Scientist: The target is a response regulatory domain-containing protein from Sphingobacteriaceae: MQKISILAVGTNEKIMATILRLINQNPQWQGDIALSSETARALLLSANYNLILLGSGSDESKIRLILKDLGQNIPVVLHYGGGSGLLLCEINEALKPSSI

The starting minibinder is: SEKEELRELFEELIREKRERLNEEAPGDEELRRRFDRLADGYLRLIERLMQKVNEERFKRIYRRLVRAFLDDIEELKEERREELERLQ

Predicted complex (target, then binder):
Amino acid sequence: MQKISILAVGTNEKIMATILRLINQNPQWQGDIALSSETARALLLSANYNLILLGSGSDESKIRLILKDLGQNIPVVLHYGGGSGLLLCEINEALKPSSI
Amino acid sequence: SEKEELRELFEELIREKRERLNEEAPGDEELRRRFDRLADGYLRLIERLMQKVNEERFKRIYRRLVRAFLDDIEELKEERREELERLQ
């Protein structure tokens, strides 16, 4: 069974651990954390991801440049924080195809 | 449009909940700041969805967002309550 792989990038270890726990509670999802853009690049080179979640402290423009440099077209979601329900809604809607 | 009316209703819900929060925890600036960040996150998501999905799908998602927002508010209040108890 193929799980949906989510890479979460942010600089606050405690917040990112909480995000990882929430992602992994869904049996269809699996998550990785990158606490820096450099770690994010390394993970993007070594694994395939369906979604990138940018949390507190992440550098959006640098992550998008990394994706461009690697030729990867992965949806990027900005999570401004504040709630677990919001996070799950943001992820769910980003993974759904657009509808007419 | 109906989507715009729903967005405006969500803004009104935010104002109502903010007022209730101020009544329940007067002077708690940290709680208010966290609430405002949460509410802004929901409004940004609503605005993105208004651009991406048709009206029927937007209404179904909207109802779920209202429920999620209310649940997140309760979680936020509980987390803050526990924090304040640890300072005592």

All structures and binding changes here are computed, not measured, and reflect how a structure prediction model scores each variant's interface.

What do L38S, G41M, Y42R and E75N do to the binder?

Colleague: The predicted effect is strongly negative. In the starting design, Leu38 and Tyr42 in helix 2 rest against the target's Leu86, with Gly41 nearby, while Glu75 in helix 3 hydrogen-bonds to the target's Ser84. The candidate has no reliable placement. Polar replacements around an oily leucine may be responsible, though no mutation is isolated.

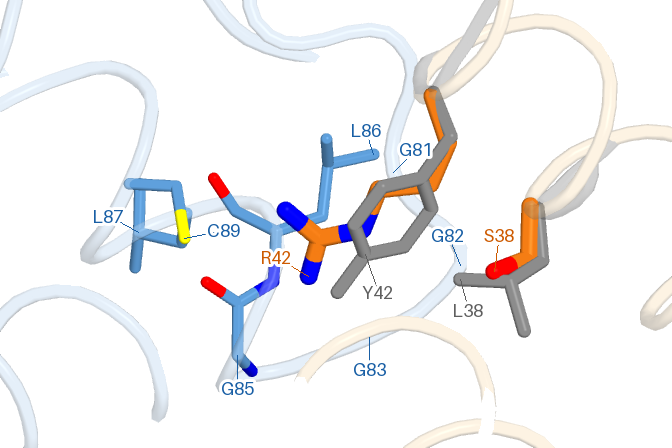
L38S and Y42R are overlaid on the earlier pose near the target's Gly82 and Leu86, with old side chains gray, new ones orange and target residues blue. Only one of the repeated predictions is pictured each time, with dashes for its possible hydrogen bonds; the discussion ignores those that don't recur across predictions.

Scientist: What about R44V, R48K, V53I and R57K?

Colleague: Computed binding goes down. The binder's Arg44 hydrogen-bonds to and lies against the target's Tyr80, which valine only grazes. The other replacements give up contacts with the target's Glu90, Ser99 and Lys96. The thinner interface probably explains the decline, and the starting design remains the incumbent.

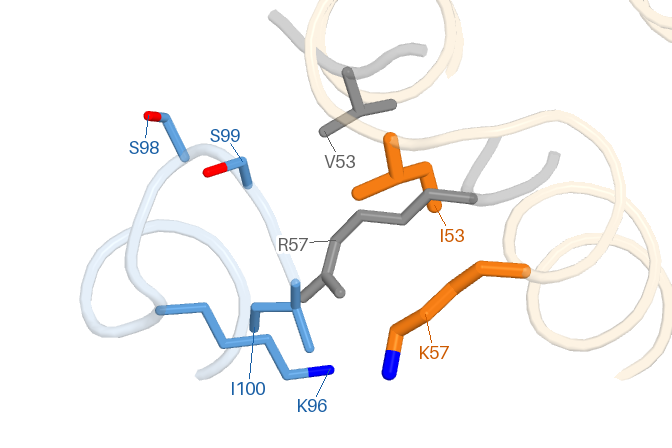
R57K and V53I are shown with the target's Lys96, Ser99 and Ile100.

Scientist: How does the candidate with R37H, L38N, Y42F and D72E fare?

Colleague: It ranks far worse, with no dependable docking. In the incumbent, Arg37 leans on the target's Tyr80, Leu38 and Tyr42 cover its Leu86, and Asp72 in helix 3 hydrogen-bonds to the backbone of its Gly85 and Leu86. Glutamate keeps aspartate's charge but may be too long for that geometry, although the other mutations could also be responsible.

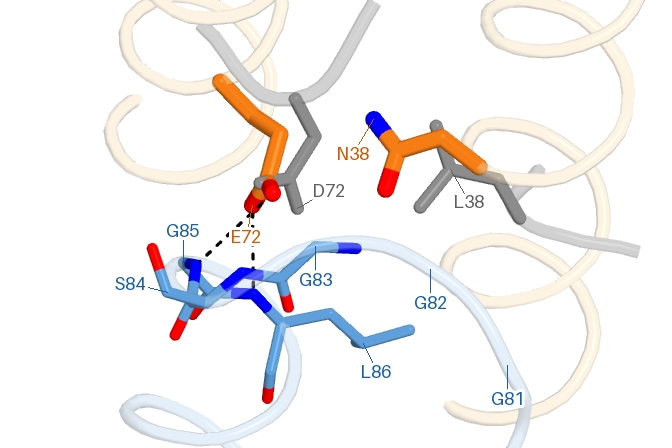
D72E and L38N appear beside the target's Gly81 to Leu86.

Scientist: And G41I, I61N and D72I together?

Colleague: That candidate is far inferior by the score, and its position on the target is uncertain. Isoleucine cannot make the side-chain hydrogen bonds of the binder's Asp72, and it may crowd the space at Gly41. I61N also replaces a hydrophobic helix 3 residue that lies against the target's Glu93.

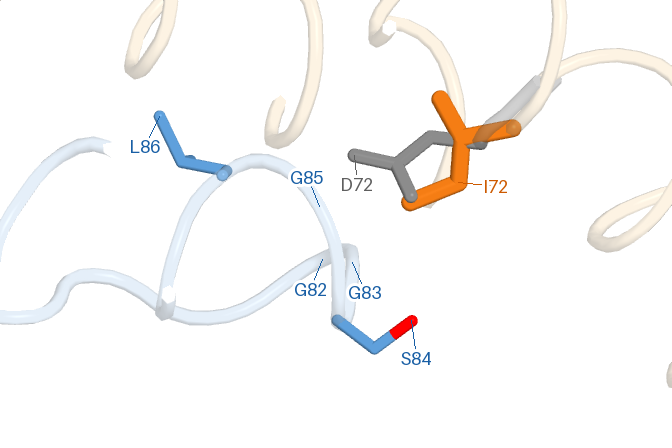
D72I is laid onto the earlier pose near the target's Gly83, Gly85 and Leu86.

Scientist: What happens with D71H alone?

Colleague: It is predicted to bind better and becomes the incumbent. The binder's Asp71, in helix 3, has no lasting target contact, whereas histidine brushes the target's Ser84 and Gly85. The binder's Glu75 also gains a hydrogen bond to that serine's backbone. Removing a negative charge near Asp72 and Glu75 may help them settle against the target.

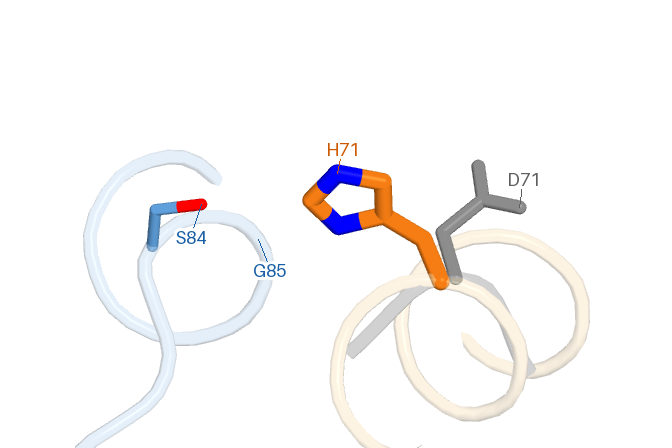
D71H is shown next to the target's Ser84 and Gly85.

Scientist: With His71 in place, what do G41A, L45F and R64P do?

Colleague: Computed binding goes up, and all three are carried forward. The binder's Ala41 sits against the target's Gly81, where glycine only skimmed Leu86 and Glu90. Phe45 keeps leucine's contacts with the target's Cys89 and Glu90 and adds Leu86. Pro64 gives up arginine's salt bridge to the target's Glu93, but also its likely repulsion with Lys96.

Elsewhere, the binder's Arg48 gains a salt bridge to the target's Glu90 and Asp72 makes more backbone hydrogen bonds, while Arg37 and Lys52 lose contacts. Fuller packing may drive the gain. Proline usually strains a helix, so it could simply be a passenger.

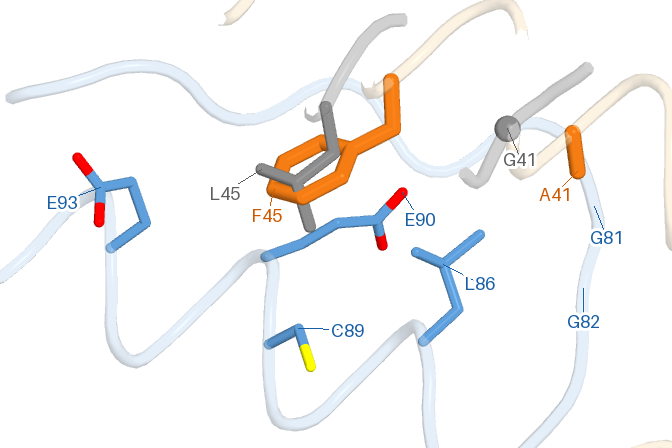
L45F and G41A are shown with the target's Gly81, Leu86, Cys89 and Glu90.

Scientist: How about F45G, L65M, A68M and E75Y?

Colleague: The candidate ranks much worse and finds no convincing binding mode. Glycine removes the binder's ring from the target's Leu86, Cys89 and Glu90. In helix 3, methionines replace Leu65 and Ala68, which meet the target's Cys89 and Gly85, and tyrosine replaces the glutamate bonded to its Ser84. A cavity in one spot and crowding in another is a plausible explanation.

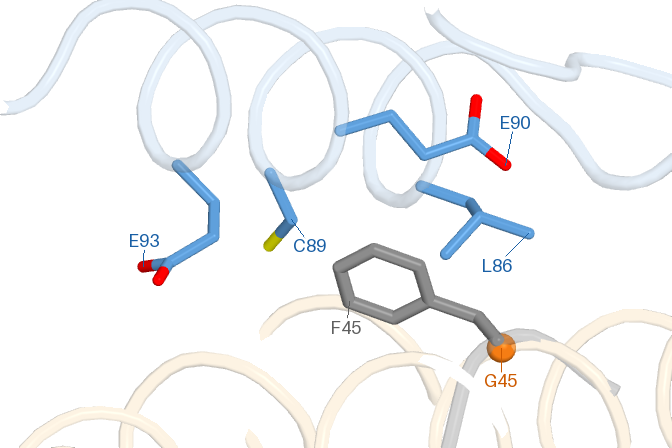
F45G is superimposed on the earlier pose by the target's Leu86, Cys89, Glu90 and Glu93.

Scientist: What is the effect of Y42F, I61A, L70K and L76I?

Colleague: The predicted effect is positive, making this the incumbent. The binder's Phe42 still presses on the target's Leu86 but lacks tyrosine's hydrogen bond to its backbone, so that bond seems dispensable. Ala61 has less contact with the target's Glu93 than isoleucine did, and positions 70 and 76 stay off the interface. The binder's Asp72 even loses a bond to the target's Ser84. These contacts don't explain the gain.

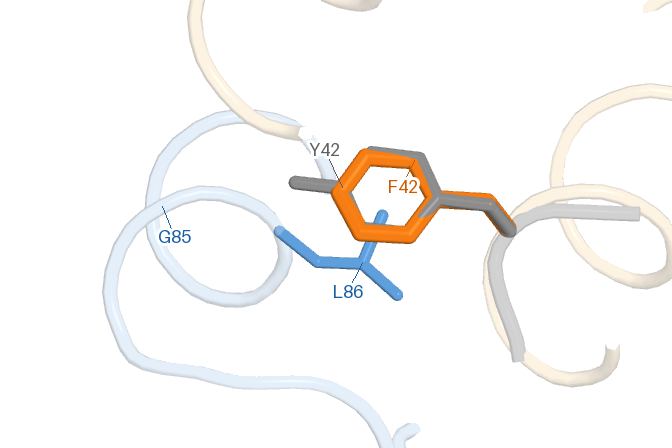
Y42F is drawn with the target's Gly85 and Leu86.

Scientist: What if A41G restores the original glycine?

Colleague: It is inferior by the score, so alanine stays. The binder's Ala41 nestles against the target's Gly81, while glycine only skims Gly81, Gly82 and Leu86. The binder's Arg57 also loses its hydrogen bond to the backbone of the target's Pro97. This isolates a benefit from alanine, whose methyl group probably fills a small gap and steadies helix 2.

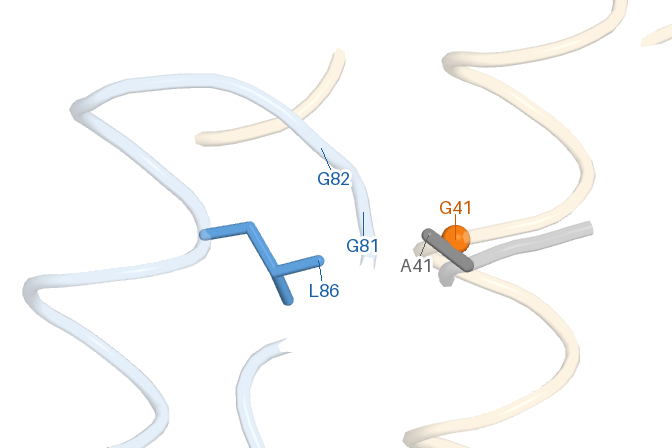
A41G is shown near the target's Gly81, Gly82 and Leu86.

Scientist: Does E23R make a difference?

Colleague: Computed binding is essentially unchanged, and the incumbent stands. Binder position 23, in helix 1, has no steady contact with the target under either charge. The binder's Arg48 loses a hydrogen bond to the backbone of the target's Leu78, apparently at little cost.

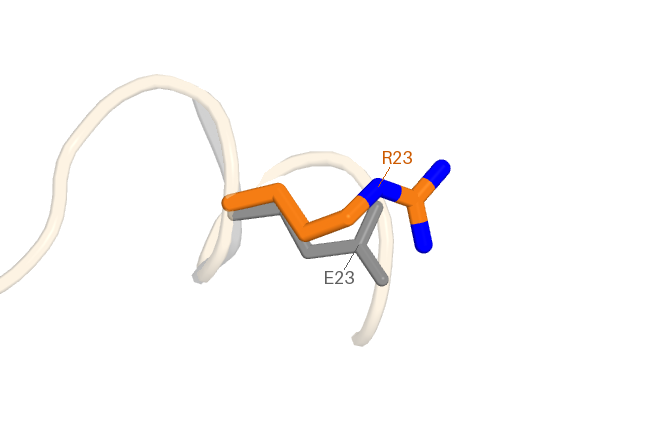
E23R is shown with no target residue close enough to draw.

Scientist: And F45H?

Colleague: It ranks about level, so Phe45 is retained. In the incumbent, that ring contacts the target's Leu86, Glu90 and Glu93. Histidine keeps Leu86 and Glu90, and the binder's Arg48 again loses its bond to the target's Leu78. A smaller, more polar ring seems adequate on this partly charged surface.

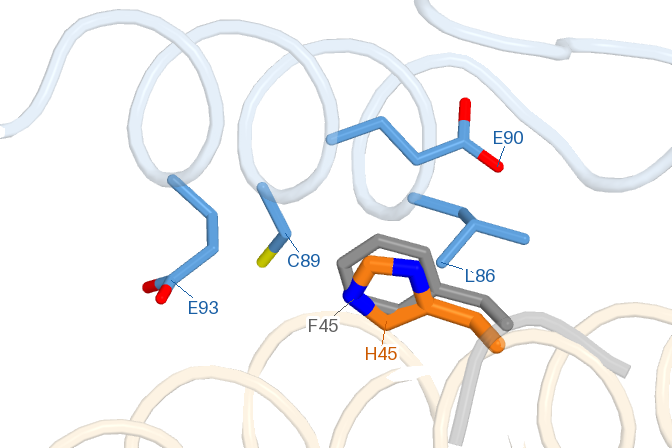
F45H appears with the target's Leu86, Cys89, Glu90 and Glu93.

Scientist: What comes of A41I, F45I and A68L?

Colleague: The candidate is predicted to bind far worse, with no trustworthy fit. The binder's Ala41 and Ala68 lie against the target's Gly81 and Gly85. Glycines let a helix come very close, so larger side chains probably hold it away. Losing the binder's ring at 45 may contribute too.

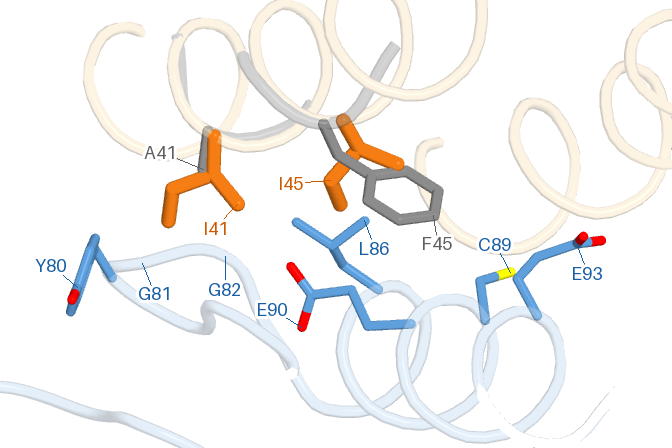
F45I and A41I are laid onto the earlier pose near the target's Gly81, Leu86 and Glu90.

Scientist: How do L38E, F42D and R48K fare?

Colleague: Computed binding drops sharply, and the binder has no clear placement. Its Leu38 and Phe42 cover the target's Gly82 and Leu86, and Arg48 contacts the target's Leu78. Acidic groups at 38 and 42 would have to shed water against largely nonpolar surface, which is the likeliest cost.

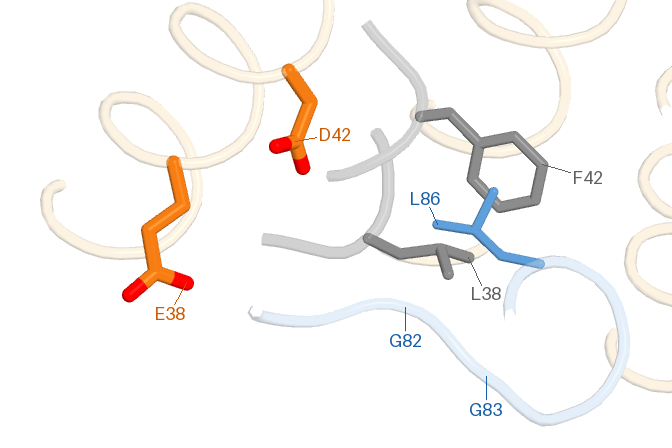
F42D and L38E are overlaid on the earlier pose beside the target's Gly82, Gly83 and Leu86.

Scientist: What about E11L, E23R and Y62M?

Colleague: The predicted effect is neutral, and none is kept. Binder positions 11 and 23 in helix 1 and 62 in helix 3 make no lasting target contact before or after, which fits the result.

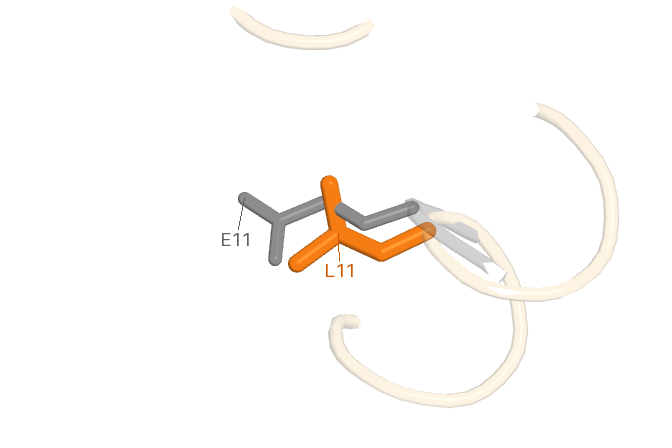
E11L is shown with no target residue within drawing range.

Scientist: And the combination of L38I, F42I, L49F and E75V?

Colleague: It ranks worse than the incumbent. The binder's Ile42 and Phe49 preserve contact with the target's Leu86 and Glu93, respectively. But Ile38 only grazes the target's Gly83, where leucine rested on Gly82, and Val75 forfeits glutamate's hydrogen bonds to Ser84. The binder's Asp72 gains a bond to that serine, while Ala41, Arg48 and Arg57 lose contacts. Hydrophobic character alone seems insufficient without the matching shape and polar partners.

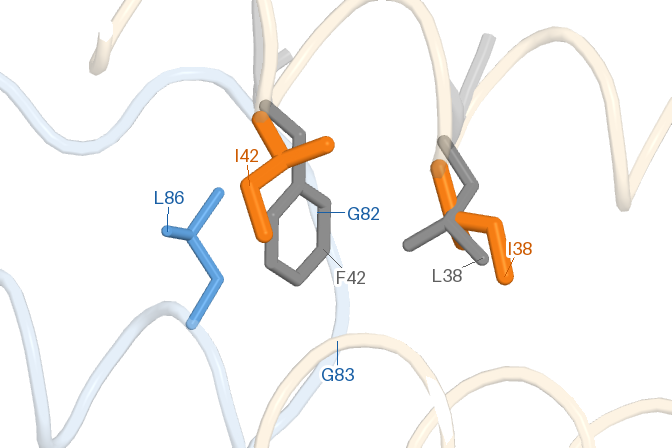
L38I and F42I are shown with the target's Gly82, Gly83 and Leu86.

Scientist: What does D72R do by itself?

Colleague: The predicted effect is severely negative, with no credible pose. The binder's Asp72 hydrogen-bonds to the backbone of the target's Gly83, Gly85 and Leu86, where a helix begins. Exposed backbone NH groups at a helix start suit a short, negative side chain. Arginine is long and positive, and this lone mutation supports aspartate's role as an anchor.

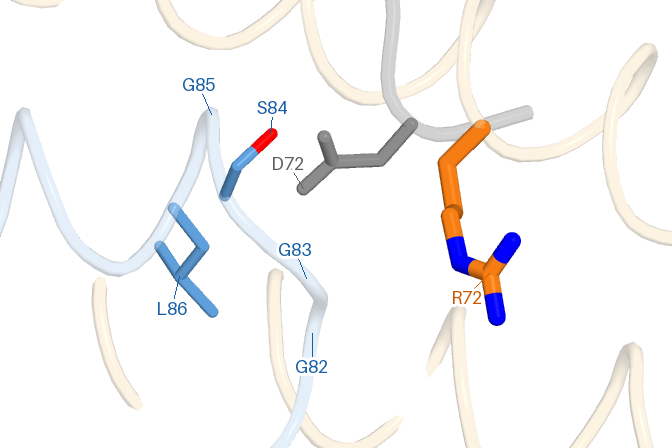
D72R is superimposed on the earlier pose by the target's Gly83, Gly85 and Leu86.

Scientist: Which design is best overall?

Colleague: The one carrying G41A, Y42F, L45F, I61A, R64P, L70K, D71H and L76I. It ranks far better than the start and has a confidently predicted interface: SEKEELRELFEELIREKRERLNEEAPGDEELRRRFDRLADAFLRFIERLMQKVNEERFKRAYRPLVRAFKHDIEEIKEERREELERLQ

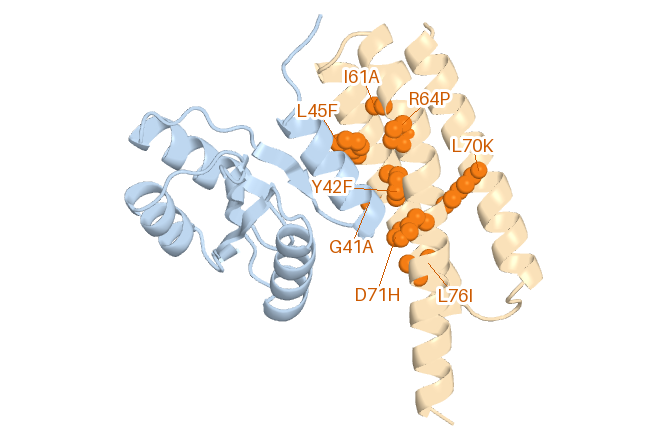
The final complex has the target in pale blue, the binder in pale orange and side chains that differ from the start as orange spheres.

Scientist: So what does this target want from a binder?

Colleague: The predictions favor two helices lying close against the target's glycine-rich loop and the helix after it. On the binder's polar side, Asp72 bonds to the backbone at the start of that helix, Glu75 engages the target's Ser84, and histidine outranks aspartate at 71.

For packing, they favor the binder's Leu38 on the target's Gly82, Phe42 on Leu86, and phenylalanine or histidine at 45 over Leu86 and Glu90. Alanines at 41 and 68 fit against the target's glycines. The binder's Leu65 meets the target's Cys89, while Leu49 and Arg57 meet its Glu93, the arginine through a salt bridge.

The predictions argue against replacing the binder's Asp72. With less certainty, because those mutations come in groups, they also disfavor bulk at 41 or 68, polar or charged replacements at 38 or 42, and removing the side chain at 45.